The binder covers a face of bacterial large ribosomal subunit protein bL21 made mostly of beta strands, where hydrophobic side chains sit beside polar and charged ones. All structures and outcomes here are computed, and none has been tested experimentally.

Target: MIAIVEIKGKQYRVEKGQTIRTLQVAGDAGGSVNADRVLATYEGDKISVGQPALDKASVTFEIVRHAKSPKIYVGTYQSKKRQYSKNGYRDKISYLRVTDIKG

Starting binder: GKIIVFIFEVSANPTEKELKKIVKEVEEKIKKNGKGTYIGFIIYTDVKEKELKIRKLQKKITKLIKKVFKKYGVKPKRIHNVINYPDQ

A model of the two together, with the target as the first chain:
């Protein structure tokens, strides 16, 4: 079974056992978190879609770890103005493993 | 109203043939179903590209699909862009 879920305003295609990268969620590594919404589930040609969400569906994740996204190069920066943006920006992210899909 | 769903899995660098297939399939669904609630999911698989390039691709494909809907005087209710970054 495949689910399309929403976490912090972004959508992901997931299946049981898959690990995805999201914006950081609350909780410690080893804990659980649910998707904010389940937008669709499908298996082969059988499709369920919400309007906007499937209220009786849920997807549960284990928080594998938190991290920062890969560093975005902020050019040095041939000018003085760009020196002030010298430090790269990295989003706080989480790695979430799908433990259960209830459709 | 009836609900009409379209789901596409799209590579990060789609070919012209892949883009034409998306347009054709959306068009066929509109011709077959007419008025109704259209909900779309565009799934970008195995994304290894920079975020900016993927955002440009999302805009391009969404625009292509909306253009097809406009041609037939129909508006989609929602089009979801679904991105999974494969990272271990």
């Amino acid at each position: 079974m495949i689910a399309i879920v929403e976490i912090k305003g972004k959508q992901y295609r997931v299946e049981k056992g898959q690990t995805i990268r999201t914006l950081q969620v609350a909780g410690d590594a080893g804990g659980s978190v649910n998707a904010d919404r389940v937008l669709a589930t499908y298996e082969g040609d059988k499709i369920s879609v919400g309007q906007p969400a499937l209220d009786k569906a849920s997807v549960t994740f284990e928080i594998v770890r938190h991290a920062k996204s890969p560093k975005i190069y902020v050019g040095t920066y041939q000018s003085k103005k760009r020196q002030y943006s010298k430090n790269g920006y990295r989003d706080k992210i989480s790695y979430l493993r799908v433990t259960d899909i209830k459709g | 109203g009836k609900i009409i769903v379209f789901i596409f899995e799209v590579s990060a660098n789609p070919t012209e043939k892949e883009l034409k297939k998306i347009v054709k399939e959306v068009e066929e669904k509109i011709k077959k179903n007419g008025k109704g609630t259209y909900i779309g999911f565009i799934i970008y698989t195995d994304v290894k590209e920079k975020e900016l390039k993927i955002r440009k691709l999302q805009k391009k494909i969404t625009k292509l699909i909306k253009k097809v809907f406009k041609k037939y005087g129909v508006k989609p209710k929602r089009i979801h862009n679904v991105i999974n970054y494969p990272d271990q």

The binder's first two strands lie against target I4, A40, Y42, I47 and V49. Its third runs alongside target Q11 to R13, then leads into a loop near target R21. Each round mutates the parent, meaning the best binder so far.

## Round 1: Y85K

Y85K is worth a look, because it is predicted to impair binding. The tyrosine in the binder's last loop rests against target R21, whereas lysine only grazes target Q18 and T19. Losing the ring and putting a positive charge near arginine could both hurt. The parent stays.

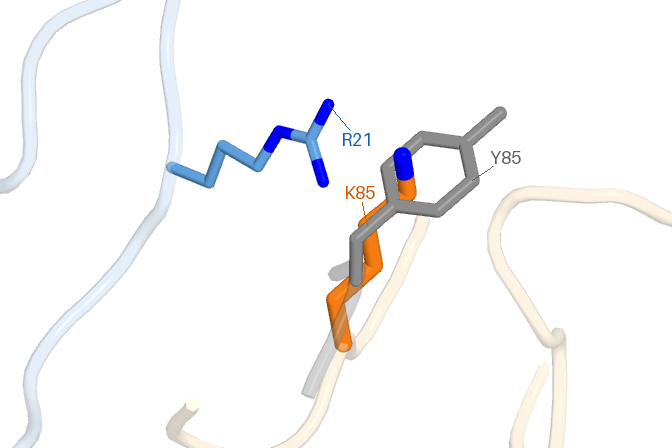
Y85K beside target R21, with the old side chain gray, the new one orange and the target blue. Throughout, dashed lines are the polar contacts of just the one model drawn; the description keeps to bonds found in a majority of the models.

## Round 2: F41L and K77F

In silico, the F41L/K77F variant's affinity falls far below the parent's. On the binder's second strand, F41 touches target I4, A40 and V49, but leucine reaches only I4, and the pose shifts. Binder F77 loses lysine's faint contact with target Q51. I suspect the underfilled hydrophobic patch, though neither mutation is isolated.

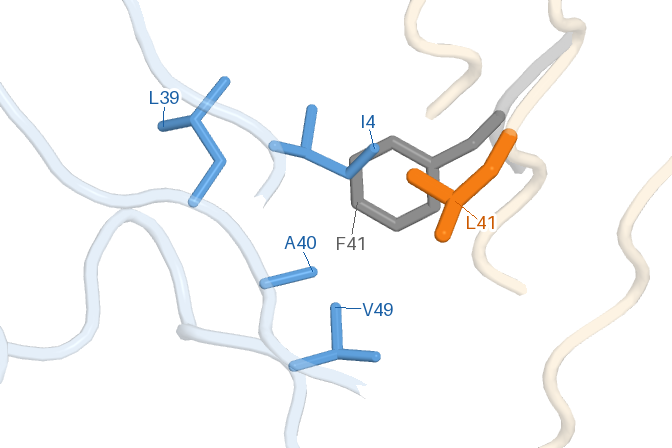
F41L with target I4, L39, A40 and V49.

## Round 3: I3S and Y85I

I3S with Y85I, and the predicted consequence for complex formation: a loss. Binder S3 turns a glancing contact with target Q51 into a hydrogen bond. Binder I85 still touches target R21 and hydrogen-bonds through its backbone to target Q18. Binder N84 trades its bond to the target R13 backbone for one to Q18, so new hydrogen bonds alone don't guarantee progress.

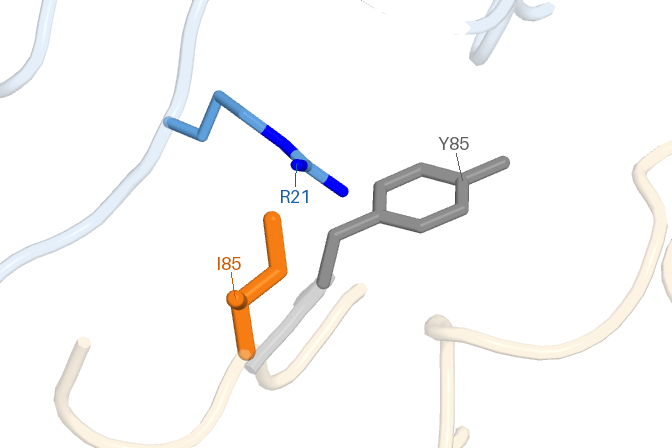
Y85I with target R21.

## Round 4: F41H and R78K

F41H with R78K deserves a look, because the pair is expected to weaken binding. Like leucine, the more polar histidine keeps only target I4, and the pose shifts. On the binder's third strand, lysine loses arginine's hydrogen bond to the target G50 backbone and its contact with target P52. Either loss could contribute.

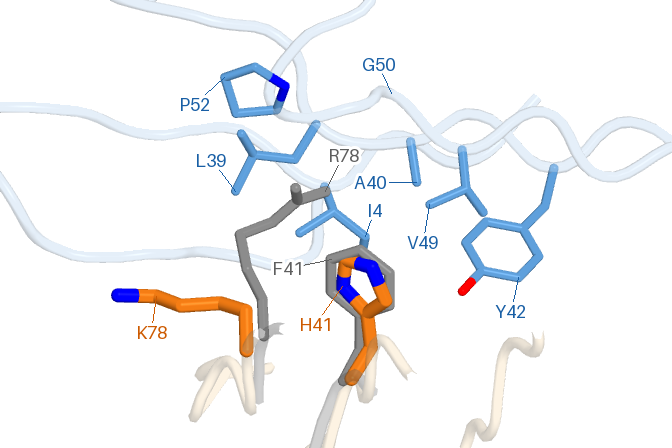
F41H and R78K with target I4, A40, V49, G50 and P52.

## Round 5: N84Q

In silico, N84Q improves affinity over the parent. On the binder's third strand, asparagine bonds to the backbone of target R13, while the longer glutamine bonds to its side chain. The pose shifts: binder I83 gains a backbone bond to R13 and contact with target Y12, and binder E49 forms a salt bridge with target R21. The extra reach may let the strands pair better. N84Q is carried forward.

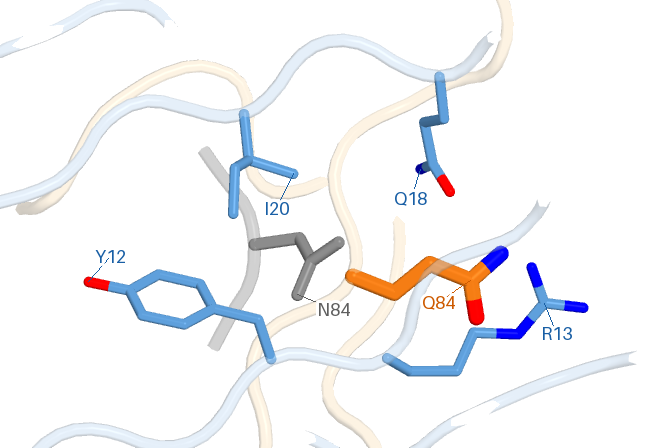
N84Q with target Y12, R13, Q18 and I20.

## Round 6: I3L and D87N

I3L with D87N, and the modelled effect on complex formation: a gain. Binder D87 sits near target E15, a like charge, and neutral asparagine replaces that repulsion with a hydrogen bond. This is the likelier explanation, though unproven, since binder L3 only loosens contact with target Q51. Binder I7 also picks up target I47. Both mutations join the parent.

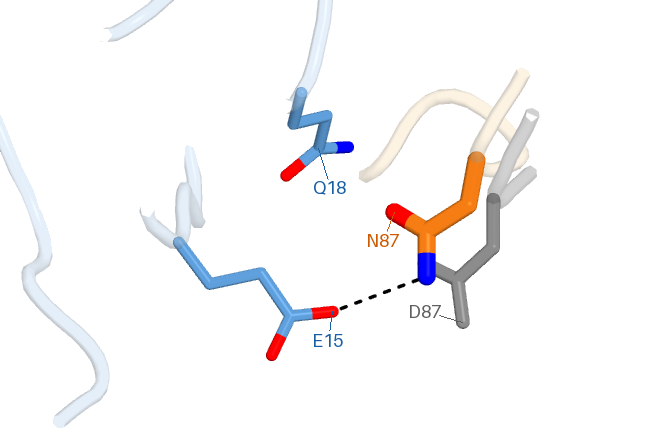
D87N with target E15 and Q18.

## Round 7: F41M and L52F

F41M with L52F merits attention, because predicted binding weakens. Flexible methionine only brushes the target I4, A40 and V49 patch that phenylalanine covers, and binder I7 loses target Y42 and I47. Position 52, in the binder's second helix, makes no lasting target contact either way, though it could act through the fold.

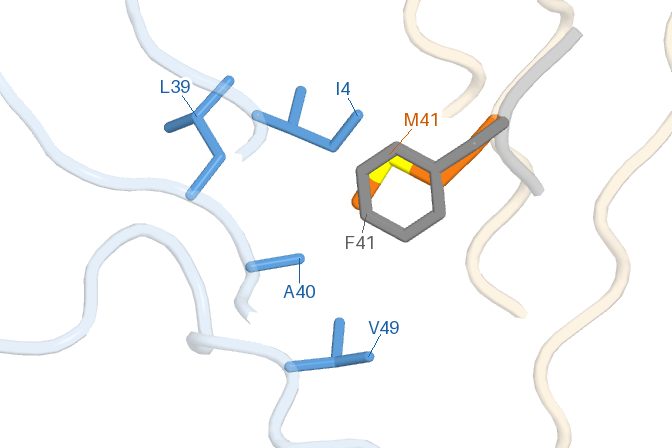
F41M with target I4, L39, A40 and V49.

## Round 8: F41E

In silico, F41E alone drops affinity far below the parent's, and no reliable bound arrangement emerges. A carboxylate replaces the ring that covers target I4, A40 and V49. Burying charge against that hydrophobic surface is probably too costly.

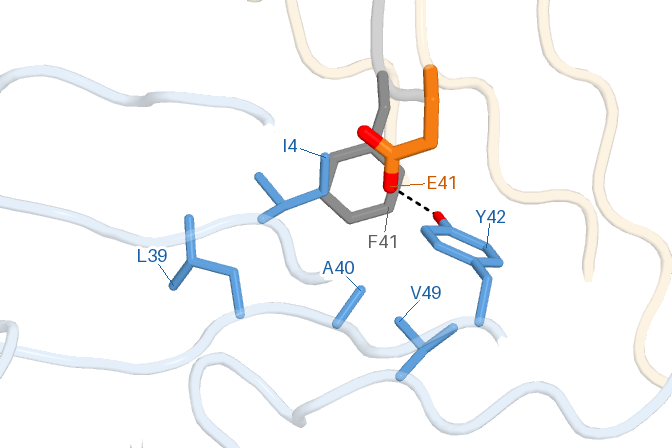
F41E with target I4, L39, A40, Y42 and V49.

## Round 9: L3V and R78L

L3V with R78L, and the predicted consequence for binding: essentially none. Binder V3 skims target Q51 as leucine does. Binder L78 keeps target P52 but loses the bond to the target G50 backbone, while binder K77 gains one to Q51. The arginine looks dispensable, which points toward F41H in round 4. The parent stays.

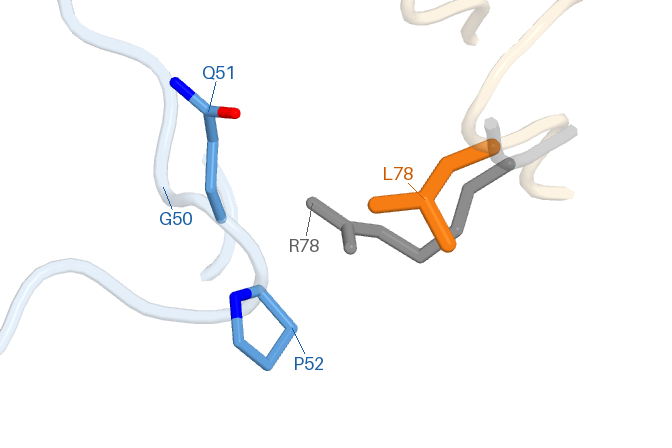
R78L with target G50, Q51 and P52.

## Round 10: F41M and I43V

F41M with I43V is worth examining, because it is predicted to impair binding severely. Methionine keeps only target I4. On the same binder strand, the shorter V43 still touches target R13, but binder Q84 loses its hydrogen bond there. Weakening both neighboring sites may explain why this fares worse than round 7.

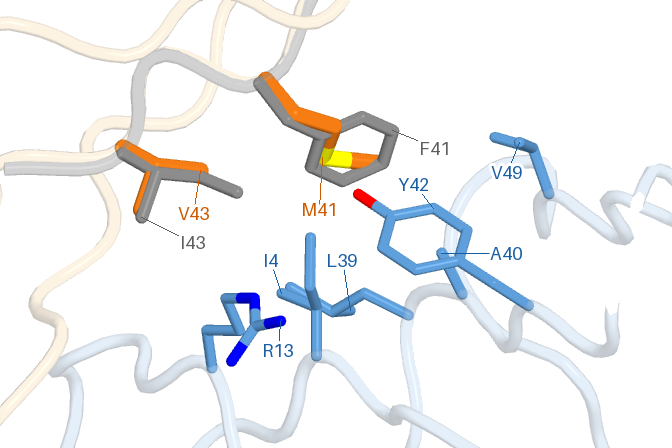
F41M and I43V with target I4, R13, A40 and V49.

## Round 11: I83H and Y85M

In silico, the I83H/Y85M variant's affinity declines. Binder H83 preserves the backbone pairing with target Q11 and R13. In this parent, Y85 lies against target Y12, I20 and R21. Methionine does too, but lacks the bond to the R21 backbone, which presumably needs tyrosine's hydroxyl. Binder Q84 also loses its bond to R13, so the cause is uncertain.

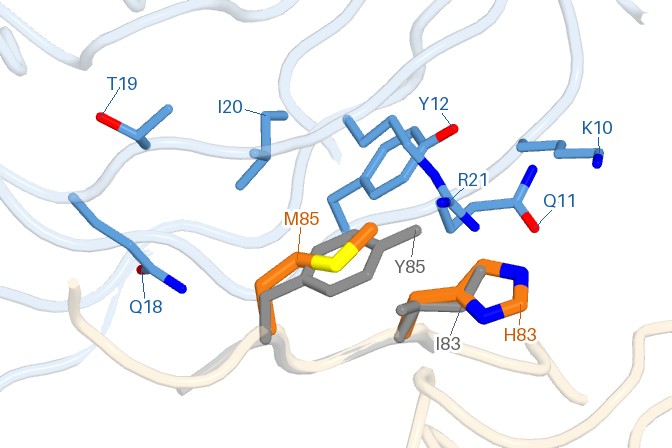
I83H and Y85M with target Q11, Y12, I20 and R21.

## Round 12: R78N and N81K

R78N with N81K, and the computed effect on complex formation: about the same. Binder N78 gives up both target G50 and P52, and binder K81 only grazes target Q11, as asparagine does. These third-strand side chains seem to contribute little, and the parent stays.

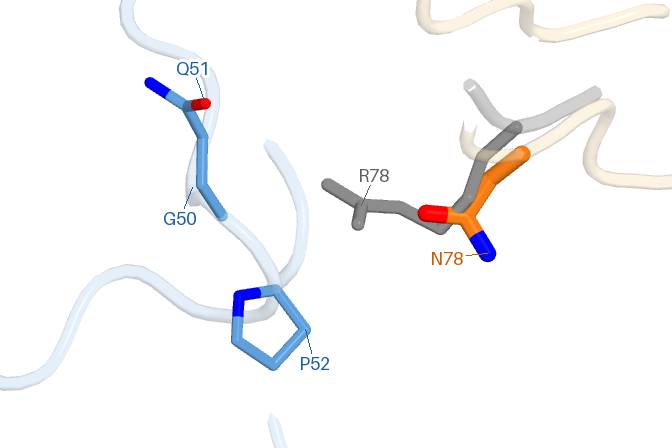
R78N with target G50, Q51 and P52.

## Round 13: E51Q and R78E

E51Q with R78E is worth a look, because predicted binding hardly moves. Neutralizing E51 in the binder's second helix removes its salt bridge with target K10, and binder E78 loses target G50 and P52. Surface polar contacts compete with water, which may make them cheap to lose. Neither mutation is kept.

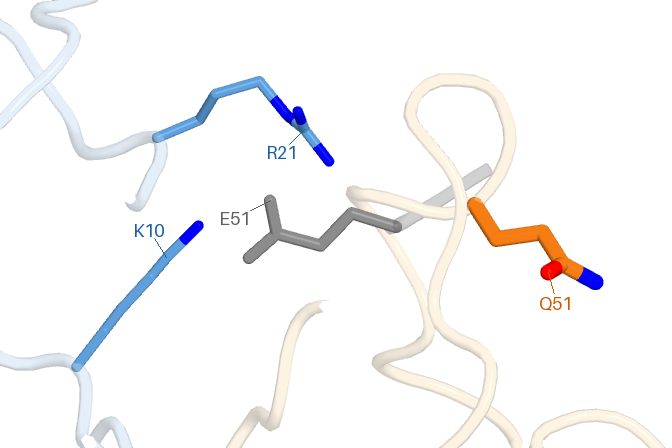
E51Q with target K10 and R21.

## Round 14: Q84E and P86N

In silico, the Q84E/P86N variant's affinity falls steeply. Binder E84 turns the hydrogen bond with target R13 into a salt bridge, and binder N86 loses proline's light touch on target Q18. Those contacts don't explain the drop. Desolvating the charge or loosening the loop might.

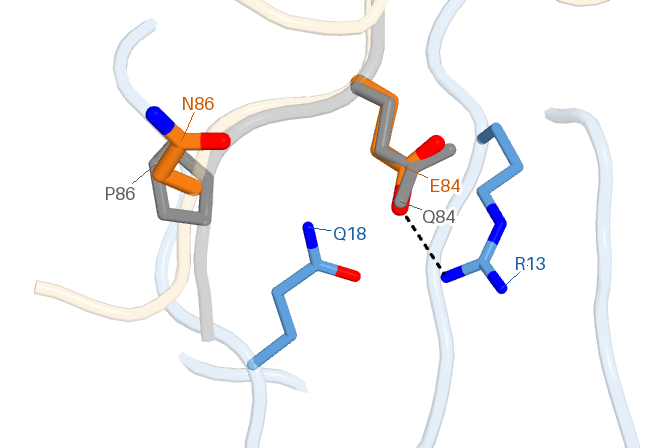
Q84E and P86N with target R13 and Q18.

## Round 15: E49D and N87S

E49D with N87S, and the expected consequence for binding: no real difference. Both binder loop positions keep their polar partners: D49 still salt-bridges target R21, though contact with target P70 goes, and S87 still hydrogen-bonds to target E15. Chemistry seems to matter more than length here. The parent stays.

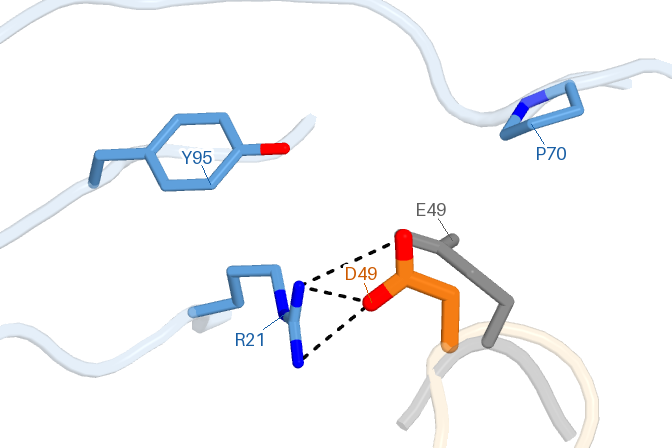
E49D with target R21, P70 and Y95.

## Round 16: G40I and K77Y

G40I with K77Y deserves a look, because it is predicted to improve binding. Binder K77 has no persistent target contact in this parent, while tyrosine lays its ring against target Q51. Binder position 40 stays off the interface, but isoleucine suits a strand better than glycine and may steady the neighboring F41. Credit can't be divided, and both are carried forward.

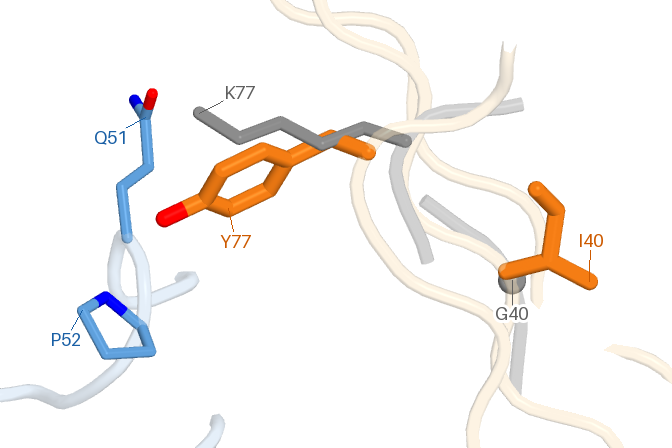
K77Y and G40I with target Q51 and P52.

## Round 17: I39H and I43N

In silico, the I39H/I43N variant's affinity drops sharply. Binder H39 still touches target V49 and binder N43 still touches target R13, so lost contacts aren't the explanation. Polar replacements for these isoleucines may fit nonpolar surfaces poorly or destabilize the binder's second strand.

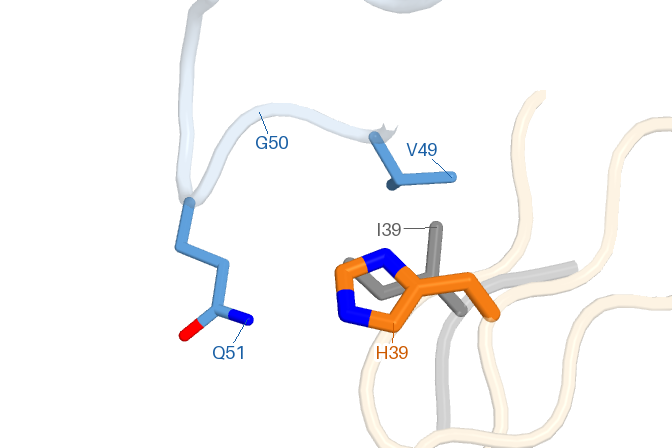
I39H with target V49, G50 and Q51.

## Round 18: K50N and V82D

K50N with V82D, and the predicted consequence for complex formation: a large loss, with no dependable docking. Binder K50 is a loop residue without a regular target partner, whereas V82 nestles among target I4, Q11, Y12 and R13. A buried aspartate in the pairing strand is the likelier culprit.

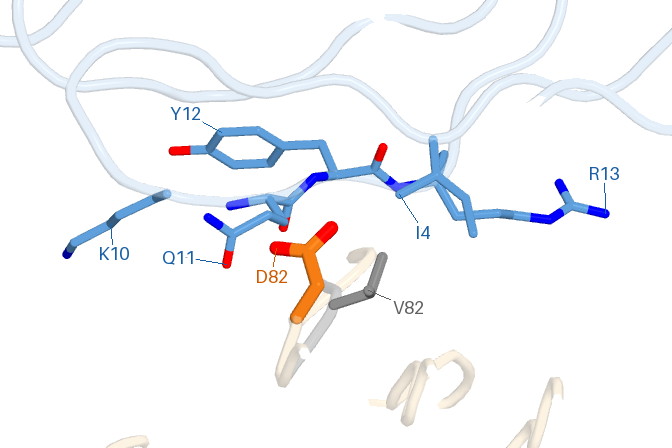
V82D laid onto the parent's pose, with target I4, Q11, Y12 and R13.

## Round 19: I7W and F41W

I7W with F41W is worth a look, because modelled binding deteriorates badly, leaving no trustworthy placement. In the parent, first-strand I7 meets target Y42 and I47, and F41 covers target I4, L39, A40 and V49. Tryptophan is hydrophobic too, so overcrowding at either site is plausible.

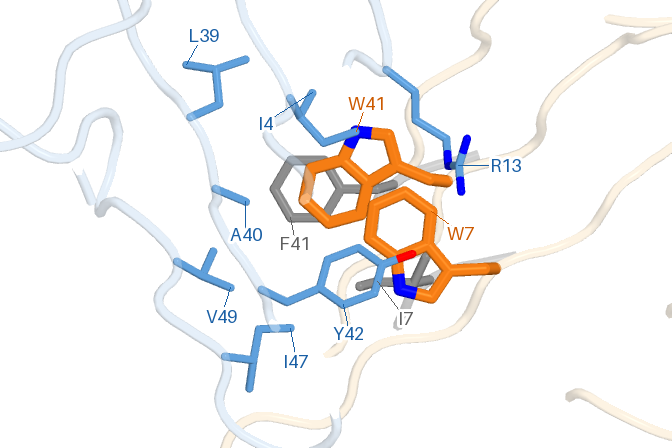
I7W and F41W with target I4, A40, Y42, I47 and V49.

## What this target wants

The best design comes from round 16 and carries I3L, G40I, K77Y, N84Q and D87N. Its interface is confidently modelled, and its predicted binding is far better than the starting binder's.

Final binder: GKLIVFIFEVSANPTEKELKKIVKEVEEKIKKNGKGTYIIFIIYTDVKEKELKIRKLQKKITKLIKKVFKKYGVKPYRIHNVIQYPNQ

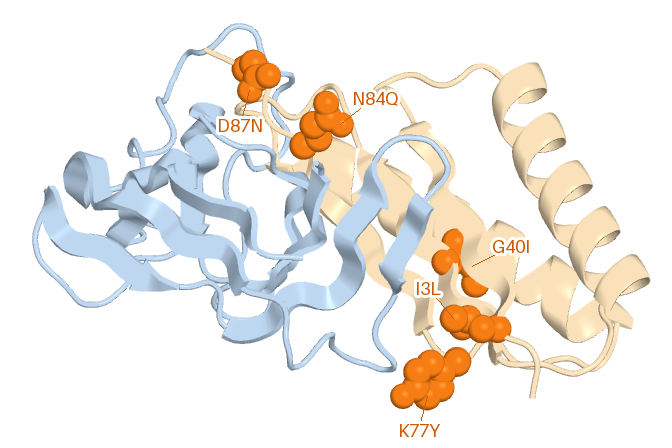
The final complex, target pale blue and binder pale orange, with side chains changed from the start as orange spheres.

The predictions favor a closely fitted hydrophobic center: binder F41 over target I4, L39, A40 and V49, supported by V82 and isoleucines at 7, 39 and 43. Only for F41 does a single mutation isolate that need.

Along the edge, they favor backbone pairing between binder I83 and target Q11 and R13, glutamine at binder 84, tyrosine at 85, and a neutral hydrogen-bonding residue at 87 facing target E15. Binder Y77 with I40 also helps, while position 78 and the salt bridge from binder E51 appear flexible.

They argue against charge in the hydrophobic center, smaller or bulkier replacements for F41, and an acid beside target E15. An added hydrogen bond or salt bridge is not enough to predict a gain.